# Mutational analysis of a minibinder against Arabidopsis DHAR4

The binder covered a mostly helical surface of the probable glutathione S-transferase DHAR4 from Arabidopsis thaliana, where nonpolar side chains lay among charged residues and flanking loops. The starting design was a four-helix minibinder of 71 residues.

Target sequence: MGIEVCVKAASGAPDVLGDCPFGQRILLTLEDKKLPYKTHLIDVSLKPDWFLAISPKGKLPLVKFDEDENWVADSDLIVGIIEEKYPEPSLVTFPPEFASVGSKIIGAFVMFLTSKDHANDGSDMALLDELEALDHHLKTHVGPFVAGDKVTVVDLSLAPKLYHLETTLGHFMDWCVPESLTNVRDYMKVLFSLESFEKTKAAKEYLIASWAPKLDV

Starting binder: MSREEASRRARARVRRAIAALLEQDVDEELRRLLEEVAESEDQKEALIDLFAALREDEEALTRVVRELRRV

Structure prediction before any mutation:
Amino acid sequence: MGIEVCVKAASGAPDVLGDCPFGQRILLTLEDKKLPYKTHLIDVSLKPDWFLAISPKGKLPLVKFDEDENWVADSDLIVGIIEEKYPEPSLVTFPPEFASVGSKIIGAFVMFLTSKDHANDGSDMALLDELEALDHHLKTHVGPFVAGDKVTVVDLSLAPKLYHLETTLGHFMDWCVPESLTNVRDYMKVLFSLESFEKTKAAKEYLIASWAPKLDV
Amino acid sequence: MSREEASRRARARVRRAIAALLEQDVDEELRRLLEEVAESEDQKEALIDLFAALREDEEALTRVVRELRRV
């Protein structure tokens, strides 16, 4: 019995992989570890009874590592367990202080995306601050990844978030990462070109469909 | 605008969103997280932590995003 993963299905398409960036983070980690796994797509608008039995609060993603083990929630815990159980190839981010590079981008991105007046509520400056910090890190360290020439778990956490950022800000706000942030833009091209990323991404229309109802009010 | 002013405005917006959410019928886990954000001196950082804690709960995440949109 192998690894089993529960992840969000696409809105309106229960047989299609959904857009959850934390679900994709887990799938990226499994793909870059070269681990076989079985995927259960969960329609979050109509969660099945068997899923609610293993996740009473309806949380995703979930992983079970073996037939006789319990389901694990929390994508940070799951990534840690994957590395512990399957240390080769290593995806450990070293030095450990690089594990938090770009960590504030997701929050700043959401604050900007949800703003009705981003020039006057500070949300545009807040997002630019976080992207500039990432750009500086990439400029001043050997790349193309956060911790060097090989992908590590910090990159796999960032890639889905940057994909959401590019897709939603582009569609809803006609906004893109400034051309002056060349290191971030090049980094995103590298991340989105990974084979593991291509295998695990939701199509952009599903990201847009997921966000549109949240932004309509 | 200065970075300090931008940070202050972002924190005020977070405070308004959290106050609105706490007036809703939210479960105990979400209520506890929202109260921690409301009490934080650095609400921008607390919101990032809140978002990370909710990442596995699509319904709760949707509620937070919608309130941020409204304020």

All structures were computer models, and the effects on binding were predicted from them rather than measured. Each step mutated the parent, meaning the best design up to that point. Mutations always refer to the binder.

## The surface around target M111 and K214

Step 1 combined M1Y, S2W and V65E, and predicted binding was much weaker. In the parent, M1 lay against target N120, S2 grazed target M125, and V65 packed against target W211 and K214. The mutant could not be placed reliably. A charge at the nonpolar contact of V65 was a plausible cause, but was not tested alone.

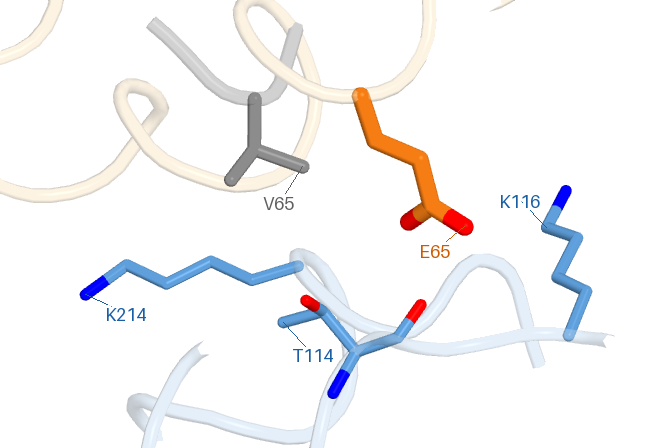
V65E near target T114, K116 and K214, with the parent overlaid on the new pose, the old side chain in gray, the new one in orange and target residues in blue. The close-ups each come from a single predicted structure, whose polar contacts are dashed; some don't hold up in repeat predictions, and the text doesn't count them.

In step 2, A6L, K44F and L51-producing F51L together made predicted binding much stronger. L6 added target N120 to the contacts with G122 and M125. F44 exchanged a salt bridge to target E130 for packing on target M111 and A126, while L51 reached target G107 and M111 as well as V110. Broader nonpolar coverage probably explained the gain, although no mutation could be credited individually. All three were carried forward.

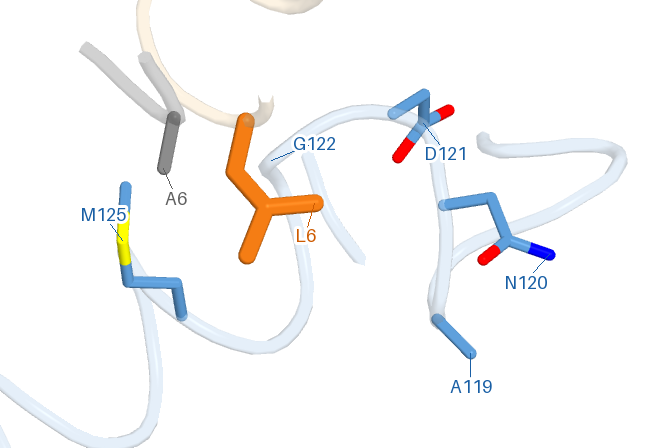
A6L beside target A119, N120, D121, G122 and M125.

## The loops at target L60 and D74

Step 3 introduced A10G, A52P and E56Y, which together were expected to help. G10 formed a backbone hydrogen bond with target D121, and P52 packed against target I106, where the alanines had made only glancing contact. Y56 gave up hydrogen bonds to target S75, gained a backbone bond to target L60 and removed a negative charge beside target D74. This design became the parent.

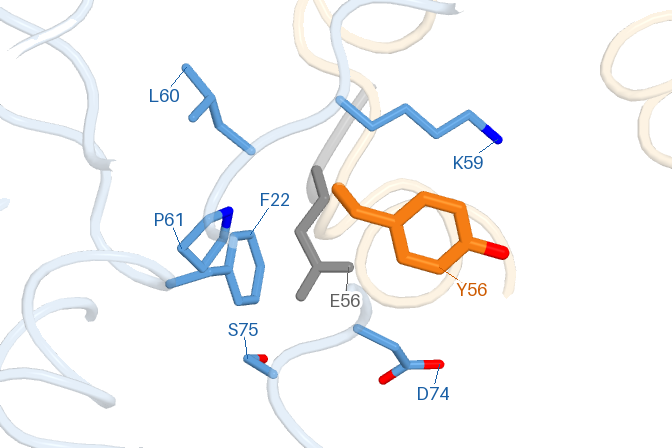
E56Y among target F22, K59, L60, P61, D74 and S75.

The reversion Y56E in step 4 left predicted binding about the same. Glutamate still touched target K59, but lost the bond to L60 and again sat near the acidic D74. The preceding gain therefore probably owed more to A10G, A52P or both. The parent kept Y56.

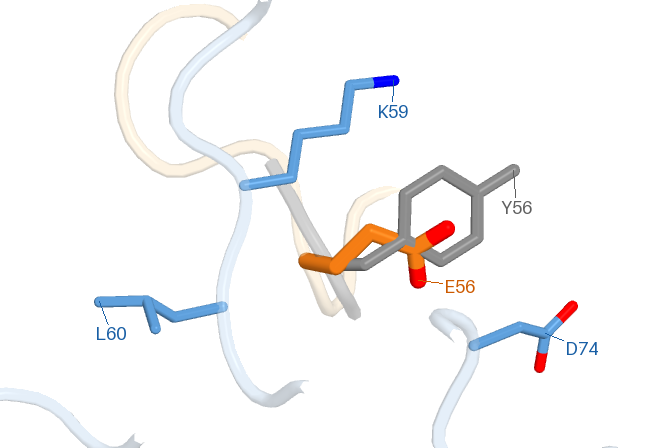
Y56E next to target K59, L60 and D74.

## The target's C-terminal region and the interface rim

R69E, in step 5, was expected neither to help nor to hurt. Arginine had contacted target T114, K116 and L215 and hydrogen-bonded to the L215 backbone. Glutamate kept only the L215 packing and approached the like-charged target D216. A new backbone hydrogen bond from binder R70 to target K116 may have compensated. The mutation was not retained.

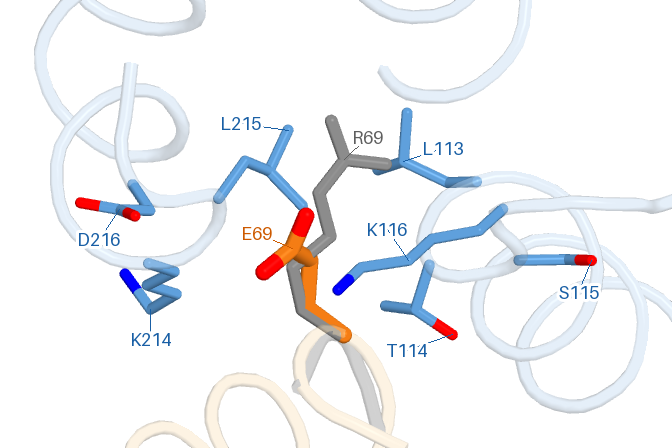
R69E between target residues L113 to K116 and K214 to D216.

Step 6 tested V65Y, with little change in predicted binding. The ring preserved contact with target W211 and K214 and added V110, but binder L47 and L51 lost contact with target M111 and G107, respectively. The site seemed to accept a larger side chain without net benefit, and V65 stayed.

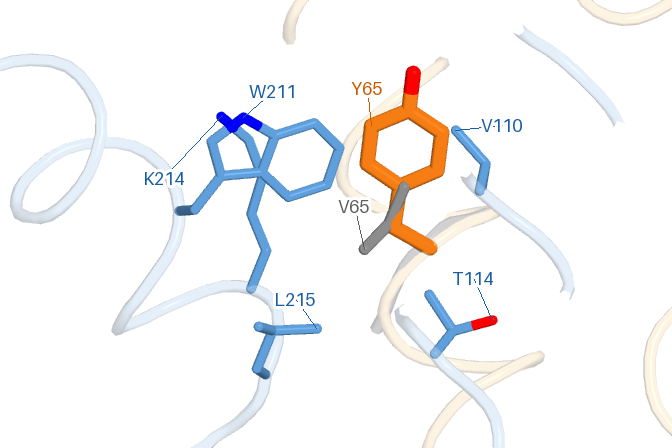
V65Y with target V110, T114, W211, K214 and L215.

With R9H, E29H and L68H in step 7, predicted binding became much weaker. R9 had hardly engaged the target, whereas E29 had paired with target K57 and K59, and L68 had rested on target M111 and T114. No dependable binding arrangement emerged, so the loss could not be traced to any one histidine.

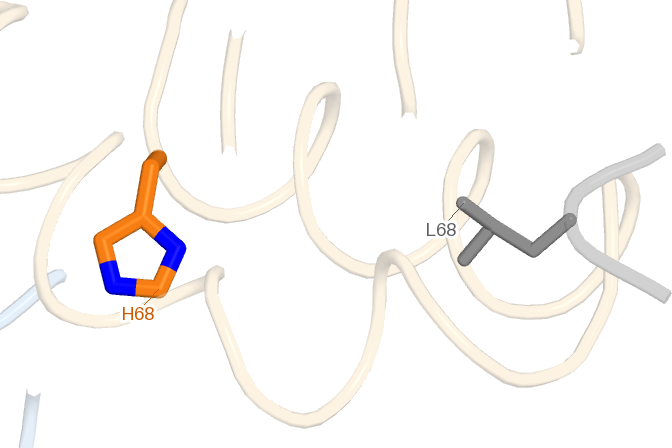
L68H, with the parent overlaid on the new pose and no target residue near enough to draw.

Step 8 made the single mutation T62Q, which was expected to hurt greatly. Both side chains packed against target K214, so the local contacts did not explain the result. Farther away, binder L6, G10 and E29 lost interactions with target M125, D121 and K57, respectively, suggesting that the longer side chain may have altered how the binder sat.

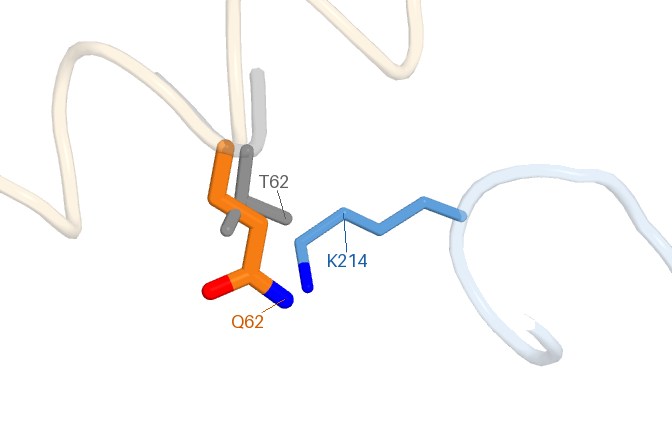
T62Q beside target K214.

## The region of target F22 and the outer contacts

Step 9 combined R13S, R55W and Y56H, and predicted binding was weaker. Serine lost the hydrogen bonds of R13 to target M111 and T114 and its salt bridge to target D121. W55 traded salt bridges with target D74 and D76 for contacts including target P21, F22, H164 and W211. H56 hydrogen-bonded to the target backbone at G58 and L60, and the binder shifted. Loss of the R13 network may have outweighed the new packing.

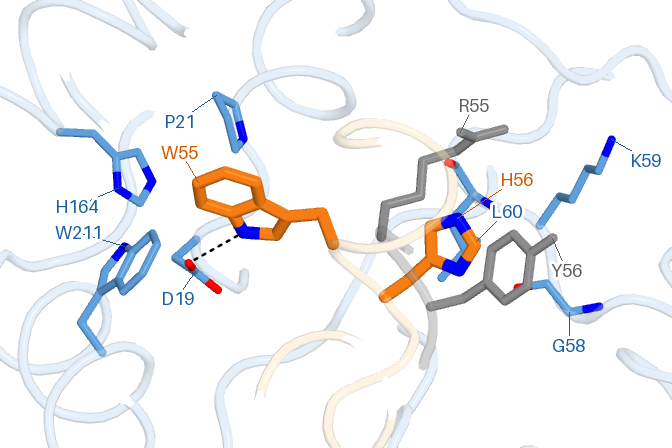
R55W and Y56H near target D19, P21, G58, K59, L60, H164 and W211, with the parent overlaid on the new pose.

M1N, Y56V and E58H, in step 10, were expected to hurt severely. The original residues had touched separate parts of the target: M1 at N120, Y56 at K59, L60 and D74, and E58 through salt bridges at K8 and K214. The mutant's position was too uncertain to show which loss mattered.

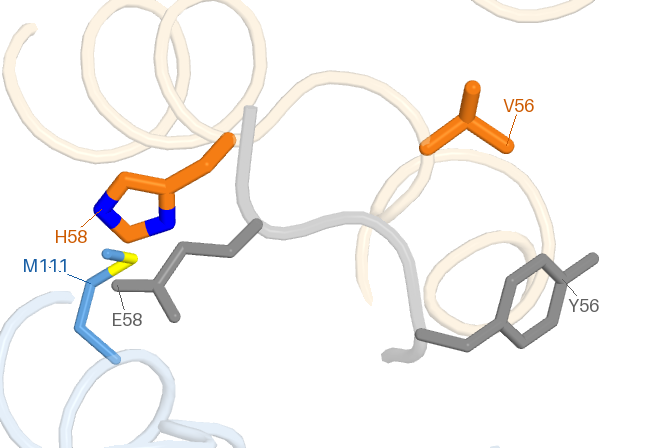
E58H and Y56V with target M111, the parent being overlaid on the new pose.

Step 11 brought together L6R, Y56E and E58D and left predicted binding essentially unchanged. R6 packed against target N120 and M125 as leucine had, probably through its aliphatic stem. E56 hydrogen-bonded to target S75, perhaps offsetting repulsion from target D74, and the shorter D58 paired with target K214 but no longer K8. The parent was retained.

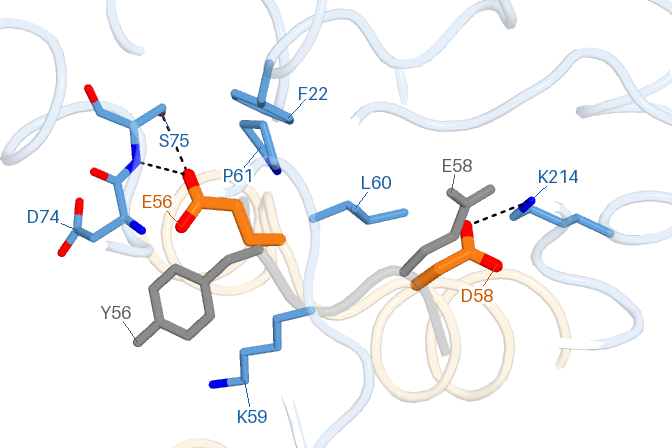
Y56E and E58D with target F22, K59, L60, P61, D74, S75 and K214.

After R9E, L51F and Y56E in step 12, predicted binding was far weaker. E9 placed a negative charge near target D117 and against D121. F51 added contact with target M111, and E56 again bonded to target S75, but binder L6 lost its packing on target N120 and M125. Since Y56E alone had been neutral, repulsion at position 9 or excess bulk at position 51 was the likelier cause.

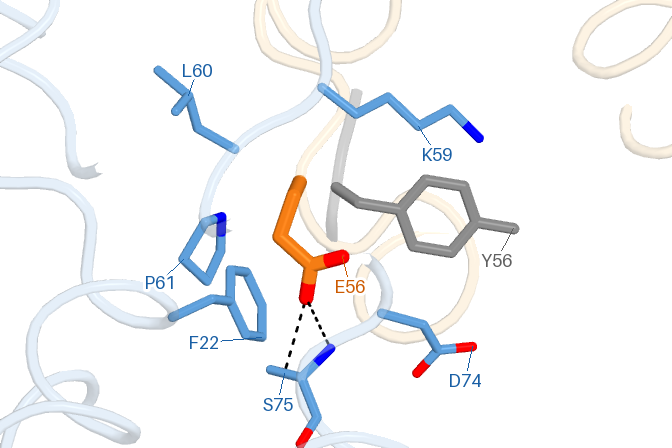
Y56E surrounded by target F22, K59, L60, P61, D74 and S75.

Step 13 tested M1H, R9H and F44I, a set expected to hurt considerably. M1 had touched target N120 and R9 had been marginal, while F44 had covered target M111, G122, S123 and A126. Removing that ring may have mattered, but the mutant had no reliable placement from which to judge.

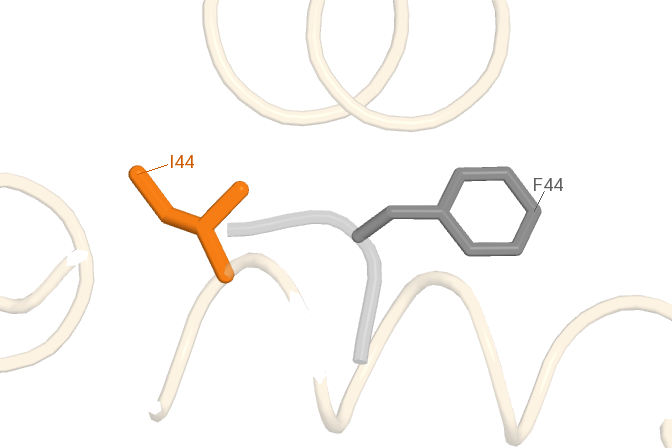
F44I, with the parent overlaid on the new pose and no target residue within drawing range.

E58D alone, in step 14, made no appreciable difference to predicted binding. Shortening the side chain by one methylene removed the salt bridges to target K8 and K214. These pairs apparently contributed little, as is common for charges exposed to water. E58 remained in the parent.

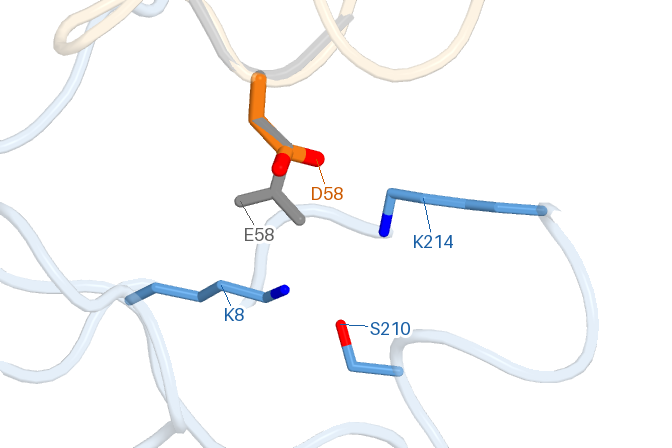
E58D near target K8, S210 and K214.

Step 15 introduced R55Y, and predicted binding was stronger. Arginine had touched target F22 and paired with target D74 and D76. Tyrosine instead packed against target P21, F22, I106, V110 and W211, and the neighboring binder Y56 gained contacts with target F22 and S75. Covering this nonpolar cluster with a ring was probably worth more than the salt bridges. Y55 was carried forward.

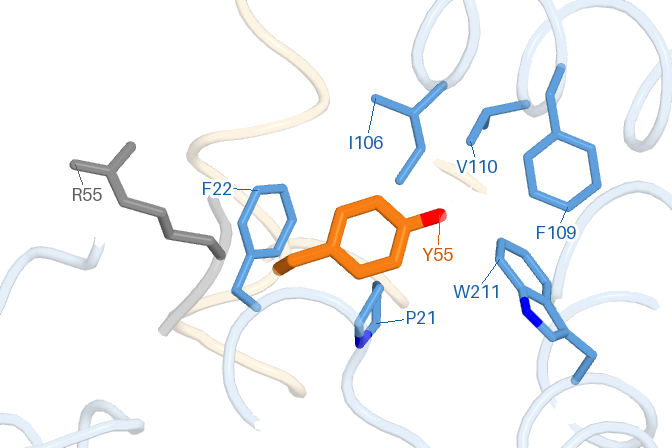
R55Y among target P21, F22, I106, F109, V110 and W211, with the parent overlaid on the new pose.

## The target helix bearing I106 and M111, and nearby loops

In step 16, R9L, F44I and R69D were together expected to hurt. L9 gained packing on target N120 and D121, and D69 paired with target K116 while lying near the acidic D216. I44, however, made no lasting contact where phenylalanine had covered target M111 and A126. Because an acid at position 69 had been tolerated earlier, the missing ring was a reasonable suspect.

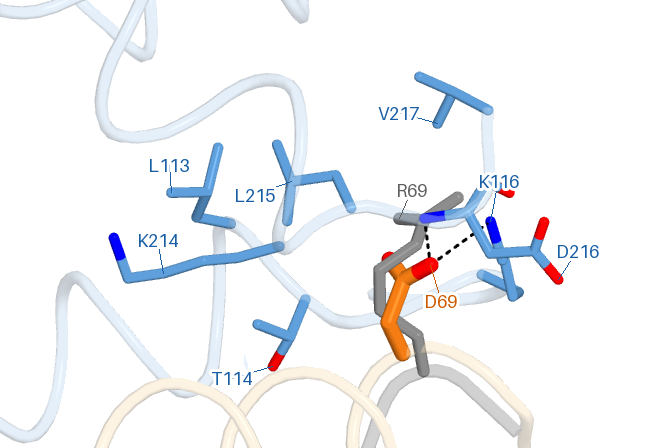
R69D with target L113, T114, K116 and K214 to V217.

Step 17 combined L6R, Y55Q and Y56E and gave weaker predicted binding. R6 kept leucine's contacts and E56 kept most of tyrosine's, but Q55 reached only target F22 and I106, losing P21, V110 and W211. L6R and Y56E had been tolerated in step 11, which pointed to the reduced nonpolar coverage at position 55.

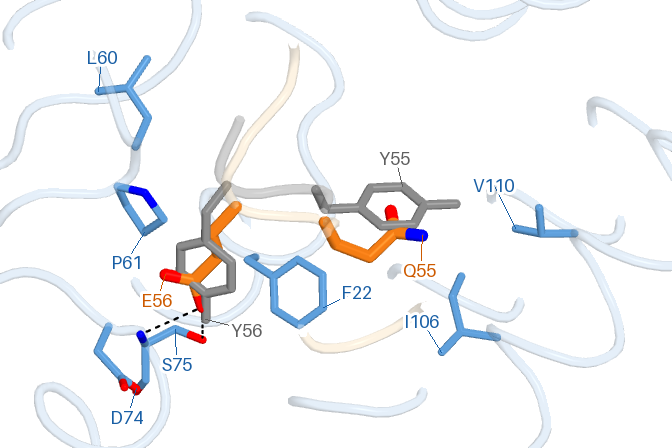
Y56E and Y55Q with target F22, L60, P61, D74, S75, I106 and V110.

L6A, I48V and Y56E, in step 18, left predicted binding roughly level and were not adopted. A6 only brushed the target, V48 kept target K104 and G107 but lost A108 and M111, and E56 preserved the hydrogen bonds to target L60 and S75. The tolerance of alanine at position 6 suggested that the gain in step 2 had come mainly from K44F, F51L or both.

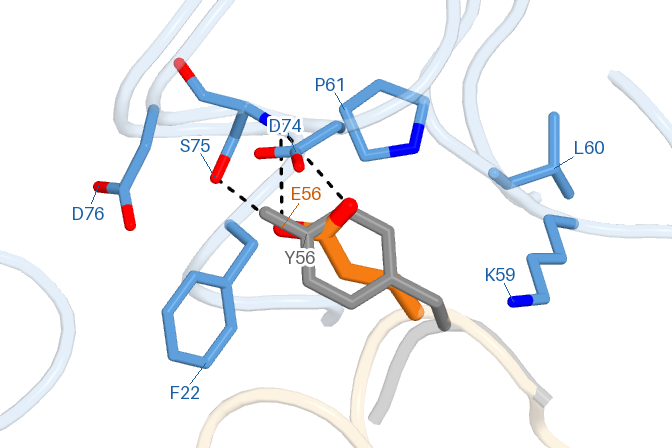
Y56E near target F22, K59, L60, P61, D74, S75 and D76.

Step 19 tested E29Y, which was expected to hurt slightly. The ring lay against target K59 but could not reproduce glutamate's salt bridges to target K57 and K59. An acid appeared to suit these lysines somewhat better, and E29 was kept.

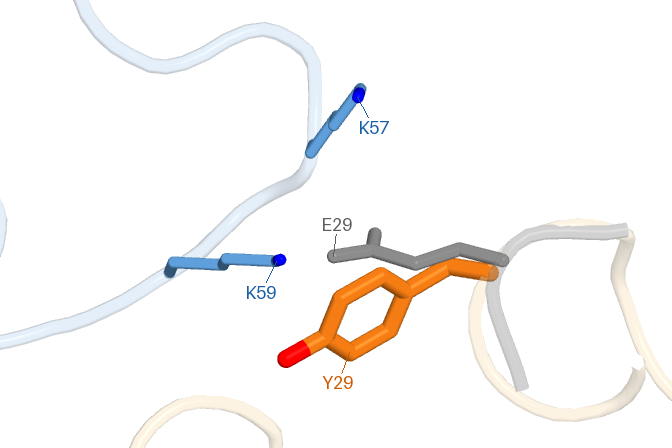
E29Y beside target K57 and K59.

## The interface as a whole

The best design came from step 15 and carried A6L, A10G, K44F, F51L, A52P, R55Y and E56Y. Its interface was modelled with confidence, and its predicted binding was much stronger than that of the starting design.

Final binder: MSREELSRRGRARVRRAIAALLEQDVDEELRRLLEEVAESEDQFEALIDLLPALYYDEEALTRVVRELRRV

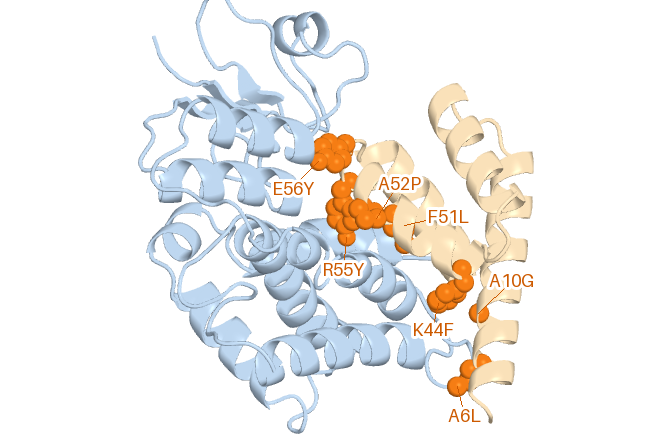
The final complex, with the target in pale blue, the binder in pale orange and side chains that differ from the start as orange spheres.

The predictions favored a nonpolar face on the binder's third helix. The clearest evidence was for tyrosine at position 55, against target P21, F22, I106, V110 and W211. Combined mutations also supported phenylalanine at 44 and leucine at 51 around target M111, and the pairing of glycine at 10 with proline at 52. Around this core, the favored designs kept arginine at 13 for its bonds to target M111, T114 and D121, an acid at 29 facing target K57 and K59, threonine at 62, and valine or an equally tolerated tyrosine at 65. Binder positions 6, 56, 58 and 69 accepted some substitutions with little predicted effect.

The predictions strongly disfavored glutamine at 62 and mildly disfavored tyrosine at 29. Less certainly, because other mutations accompanied them, they argued against shortening R13, removing the rings at 44 or 55, restoring phenylalanine at 51, and placing an acid at 9 or 65.